The target is bacterial holo-[acyl-carrier-protein] synthase.

Target sequence: MIHLSIETKKLKDIGKIQKEINDFFTKREQTENQITLAGKLAAKDAFLKGIGIEQPTDFYKKVEIDKMPSGRPFIRILDSNLSQQLSEYKISISISHTKEEAAAICIRYK

Starting nanobody, numbered sequentially along the chain: QVQLVESGGGLVQVGGSLRLSCVVSGSIFSDINIGWYRQAPGKRREMVADIITEDNINYAGSVKGRFTISRDNAKKTSYLQMNNVKPEDTGVYYCRLQFNGGYWGQGTQVTVSS

This is the structural model for those sequences.
Amino acid sequence: MIHLSIETKKLKDIGKIQKEINDFFTKREQTENQITLAGKLAAKDAFLKGIGIEQPTDFYKKVEIDKMPSGRPFIRILDSNLSQQLSEYKISISISHTKEEAAAICIRYK
Amino acid sequence: QVQLVESGGGLVQVGGSLRLSCVVSGSIFSDINIGWYRQAPGKRREMVADIITEDNINYAGSVKGRFTISRDNAKKTSYLQMNNVKPEDTGVYYCRLQFNGGYWGQGTQVTVSS
């Protein structure tokens, strides 16, 4: 009953994505630096892959990655239907970085 | 650690009104989606209303025009105003904070009698 998803993003790839930043990130997220954006994209990909979304293009802006006061990342679902579908689950996100890439783990369980 | 405590449930006559409250304790409330769900005996828990953003507030069709969800960030509280209640509104009402999936309160019983 535990699903685990792992995704990575190389920082060179996030530069191309910044040209289309409005397709991947909410306005609140777009003020972040490249390292943070790479981590958030990895987290979004891990989350969306973990729920079976093969074509995530239309879903990136339906979620936000934000931080607790502790600094721990969490996921915010911005679509009521998606939120309802996931209401019986818990989700945990972890993000780490090097100078060249970011990695994220998403765990989904009941 | 987040706790949600619902209150305000009870017995209400058909056509009457009731206001439910959900107080959220913990370090985070503002900007987190909050919703109200209900569960009637033998049925699945269903969404009643949610606030995704201040410009994105949603209601189940069965309660639209009769129920109003609101929030007061200073009090870390959400309200569900239930007007013109019907027998099918009977059930346990839960608030939900959409934080890493969701955090739920213990629920408050609403019983609509004729």

Every structure and binding outcome here comes from prediction rather than measurement.

The first mutant, N100D in the binder's CDR3, is predicted to boost binding. N100 lay against target F74 and I91 and hydrogen-bonded to the I75 backbone. D100 gives these up, keeps the backbone-to-backbone bond with I91, and forms a salt bridge with target R72, which probably explains the gain. Binder N56 also picks up a hydrogen bond to the target's L78 backbone, and binder Y103 meets target K90. This mutant becomes the template, the design on which further replacements are made.

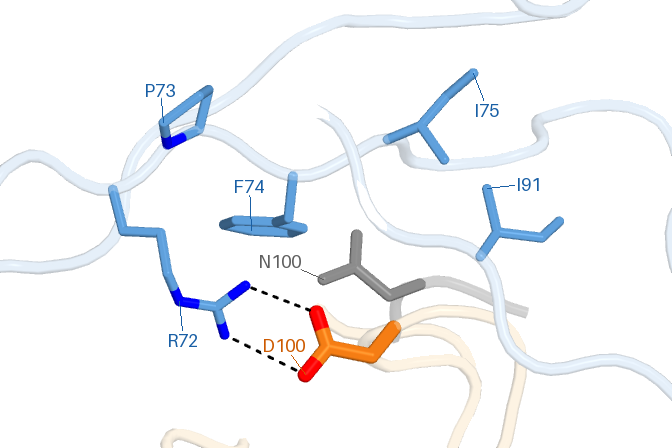
N100D with target R72, F74, I75 and I91, showing the old side chain in gray, the new one in orange and target residues in blue. Here and below, any dashes link polar atoms that lie close in one sampled model; some don't hold up in repeat predictions, and the text doesn't count them.

F99E/Y103E, both in CDR3, is predicted to diminish binding greatly. Binder F99 covered target M68 and F74, and Y103 rested against K90. With the glutamates, no reliable complex emerges. A charge beside a hydrophobic patch may be costly, but the two effects cannot be separated. The template stays.

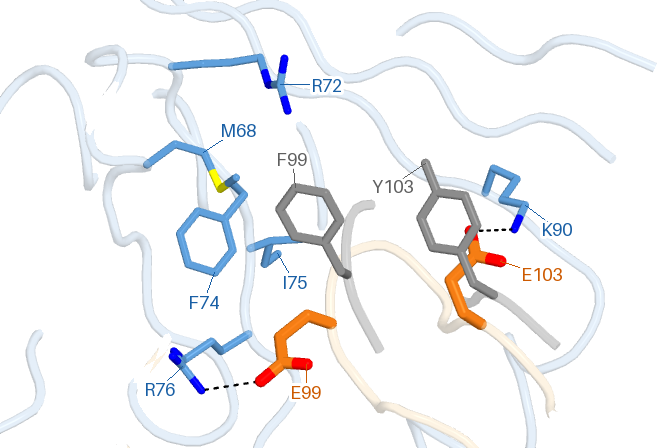
F99E/Y103E with target M68, F74 and K90.

For G101L/Y103W, the prediction is sharply diminished binding. Binder G101 skimmed target L86, Y89, K90 and I91, whereas L101 and W103 only graze K90. The nanobody shifts, its I28 and F99 leave target F74, and N56 loses its bond to L78. Added bulk may displace CDR3, though either replacement could be responsible. Neither is kept.

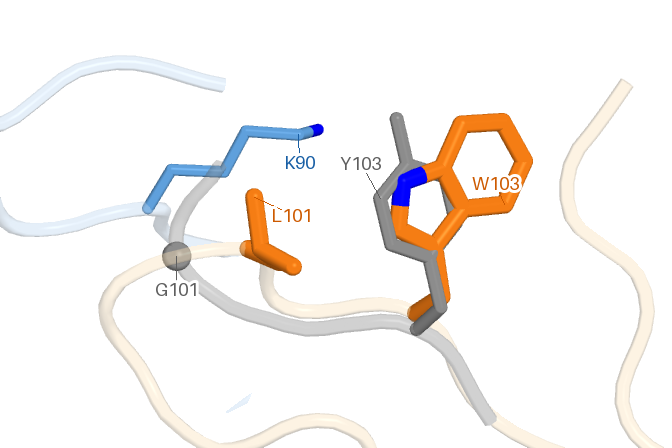
G101L/Y103W with target K90, the old binder overlaid on the new pose.

Q98F, in CDR3, is also expected to diminish binding greatly. Binder Q98 touched target I77 and hydrogen-bonded to S83. F98 bonds to I77 through its backbone, but its ring can only lean on S83. Binder I28 and I32 leave target F74, although F29 moves onto it and D31 gains a salt bridge with target R76. A polar side chain seems to suit this site better, and Q98 remains.

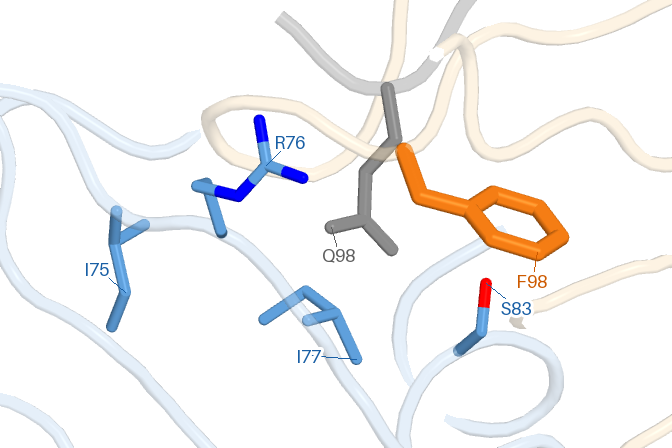
Q98F with target I77 and S83.

With N33Q in CDR1, the model predicts a boost in binding. Binder N33 hydrogen-bonded to the target's I77 backbone; the longer glutamine bonds instead to S83, on a helix. Binder Y37 gains contact with target Q84, while I28 loses P69 and I52 loses S80. The extra reach plausibly gives the amide a better partner. This is the new template.

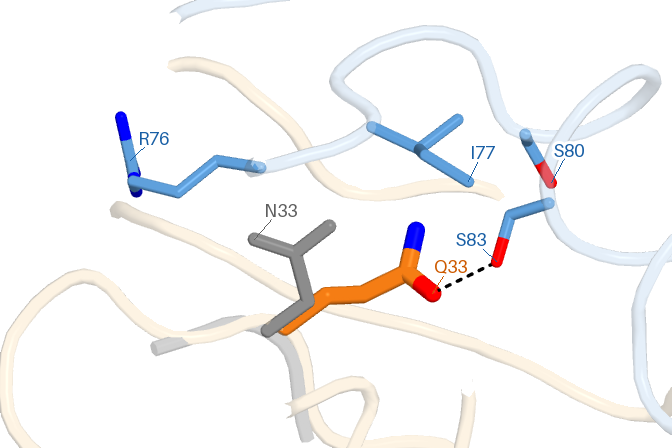
N33Q with target I77 and S83.

S27A/F99L is predicted to boost binding and becomes the template in turn. Binder position 27, in CDR1, has no lasting target contact as either residue. At 99, leucine stays on target F74 but gives up M68, and binder Y37 loses Q84. An aromatic ring appears unnecessary at 99, but the contacts do not explain the gain, and neither replacement can be credited alone.

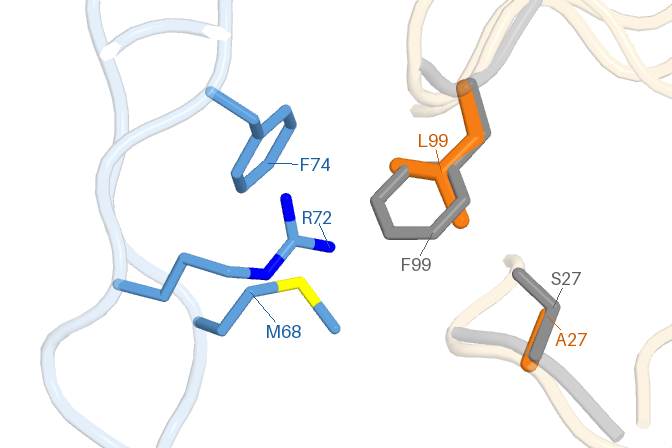
S27A/F99L with target M68, R72 and F74.

Predicted binding diminishes steeply with G101Y. The glycine lightly brushed target Y89, K90 and I91, and with tyrosine the binder cannot be placed with confidence. CDR3 may have no room for a large side chain here, or may need glycine's backbone freedom. G101 is retained.

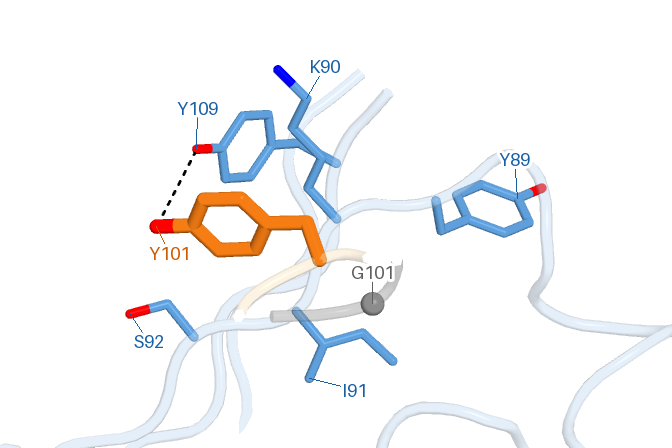
G101Y with target Y89, K90 and I91.

R96T, in CDR3, is predicted to diminish binding severely. Binder R96 hydrogen-bonded to both the side chain and backbone of target S83 and lay along S87. The mutant yields no dependable pose, probably because threonine is too short to replace these interactions. The arginine stays.

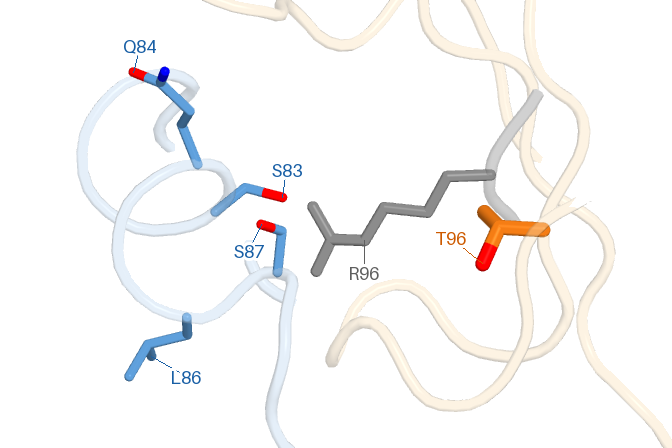
R96T with target S83 and S87.

Y103T is expected to diminish binding by a wide margin. In this template the binder's tyrosine only grazes target K90, and threonine does the same, so the contacts leave the loss unexplained. Tyrosine might support the shape of CDR3, and it is kept.

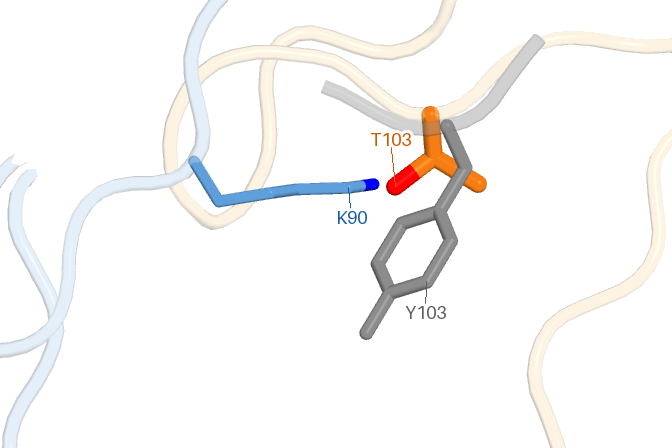
Y103T with target K90.

The pair I28E/G102Q greatly diminishes predicted binding. Binder I28, in CDR1, sat on target M68, P69 and F74, while G102, in CDR3, hydrogen-bonded through its backbone to K90. No credible complex remains. Either charge on the hydrophobic patch or crowding at 102 could be the cause, and both replacements are dropped.

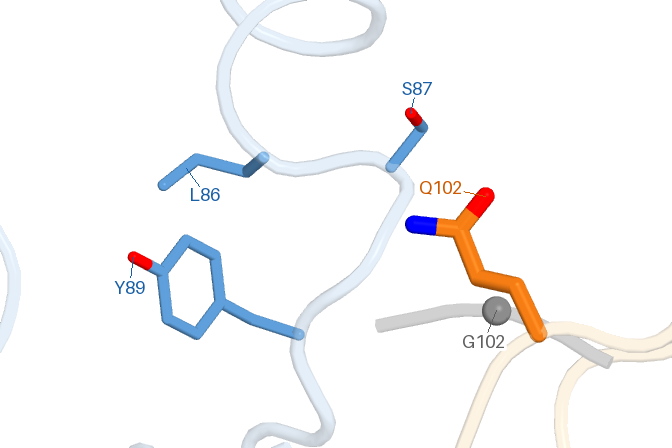
The G102Q replacement with target L86, S87 and Y89.

I28L is predicted to leave binding essentially unchanged. Leucine keeps the binder's contact with target M68 and F74 and loses P69, suggesting that either branched hydrophobic residue can serve. The template keeps isoleucine.

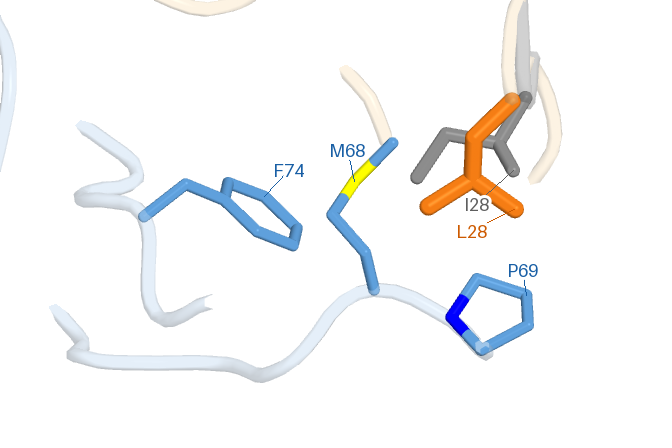
I28L with target M68, P69 and F74.

L99Y is predicted to diminish binding. Leucine touched target F74, and tyrosine reaches M68 as well. Binder Q98 and D100 gain contacts, but I28 loses M68, R96 loses its bond to the S83 backbone, and D100 loses its backbone pairing with I91. The larger residue seems to gain surface at the expense of neighboring hydrogen bonds. L99 stays.

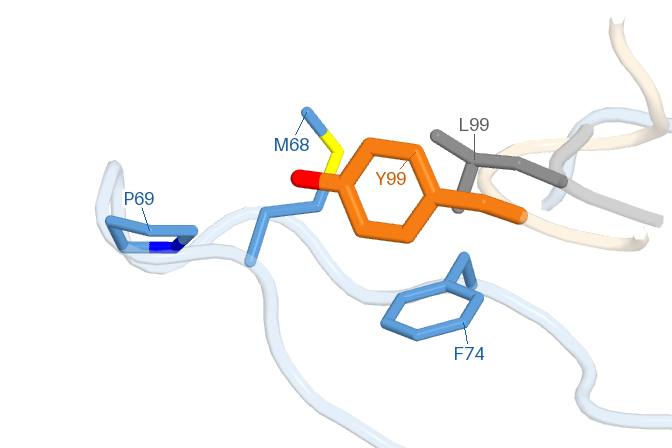
L99Y with target M68, P69 and F74.

For N56F in CDR2, the model predicts greatly diminished binding. Binder N56 hydrogen-bonded to the target's L78 backbone, which a phenyl ring cannot do; F56 merely brushes target R28. Despite some new contacts, binder I28 loses F74, Q33 loses S83 and Y37 loses S87. The asparagine may help hold the binder in position, and it is retained.

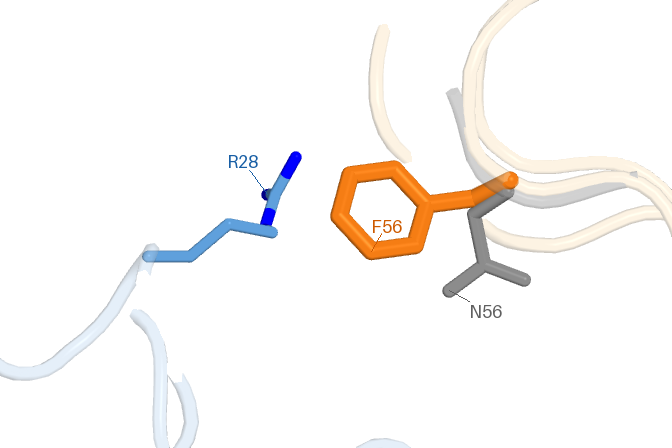
N56F with target R28, the old binder overlaid on the new pose.

L99S/G101L is expected to diminish binding drastically. The binder's leucine contact with target F74 and glycine's close approach to Y89, K90 and I91 give way to an uncertain pose. Every mutant that enlarges 101 fares poorly, so serine at 99 cannot be judged separately. The template is unchanged.

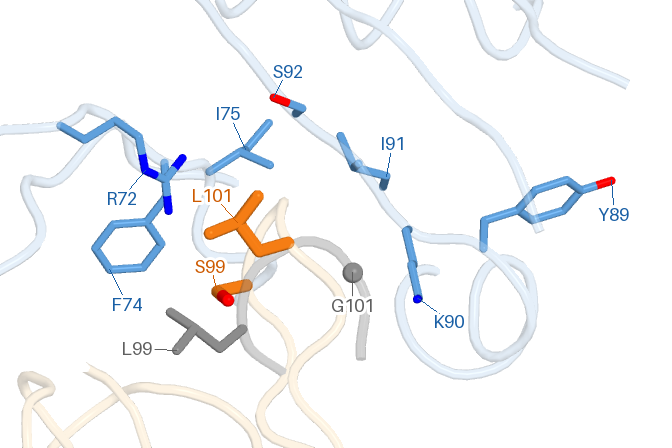
L99S/G101L with target F74, Y89, K90 and I91.

G102Y brings a large drop in predicted binding. The binder's backbone bond to target K90 disappears, and tyrosine instead hydrogen-bonds to S83 and lies against L86 and S87. Binder Q33, I52 and Q98 gain contacts, but I28 leaves target M68 and F74, and I32 leaves F74. Those losses apparently outweigh the additions, so glycine stays.

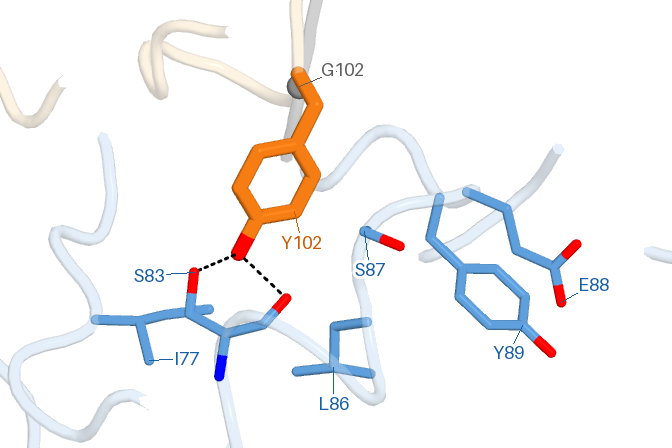
G102Y with target S83, L86 and S87.

Q98W is predicted to diminish binding greatly. In this template, binder Q98 lies against target I77 and hydrogen-bonds to its backbone; tryptophan leaves no trustworthy pose. As with phenylalanine, a bulky ring seems a poor substitute for a flexible amide, and Q98 is kept.

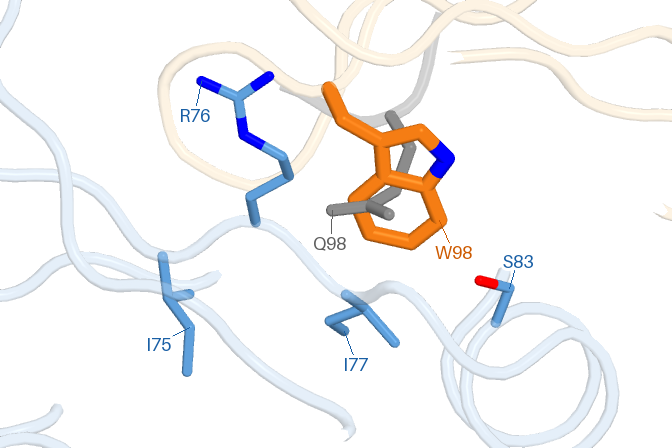
Q98W with target I75, R76, I77 and S83.

The best design carries S27A/N33Q/F99L/N100D. It is predicted to bind far better than the starting nanobody, with a confidently modelled interface.

Final sequence: QVQLVESGGGLVQVGGSLRLSCVVSGAIFSDIQIGWYRQAPGKRREMVADIITEDNINYAGSVKGRFTISRDNAKKTSYLQMNNVKPEDTGVYYCRLQLDGGYWGQGTQVTVSS

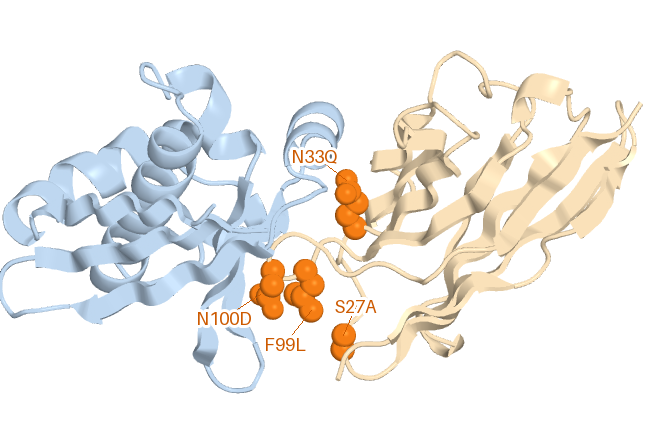
The final complex, with the target in pale blue, the binder in pale orange and side chains that differ from the start as orange spheres.

Against this target, the predictions favor moderately sized hydrophobic residues over the patch formed by M68, P69 and F74: isoleucine or leucine at binder 28, isoleucine at 32, and leucine over tyrosine at 99. Beside the patch, they favor aspartate at binder 100, pairing with target R72 while its backbone bonds to I91.

Along target I77 to S87, they favor polar side chains with suitable reach. Binder Q33 and R96 bond to S83, Q98 to the I77 backbone, and N56 to the L78 backbone. Binder D31, D50 and framework W104 add bonds to target R28 and R76, S80, and S87 respectively, though these positions were never varied.

The predictions also favor keeping glycine at binder 101 and 102, near target K90, and tyrosine at 103. They argue against aromatic rings at 56, 98, 101 and 102, against shortening R96, and, less certainly, against acidic residues on the F74 patch. New contacts tend not to help when they come at the cost of that patch or the existing backbone hydrogen bonds.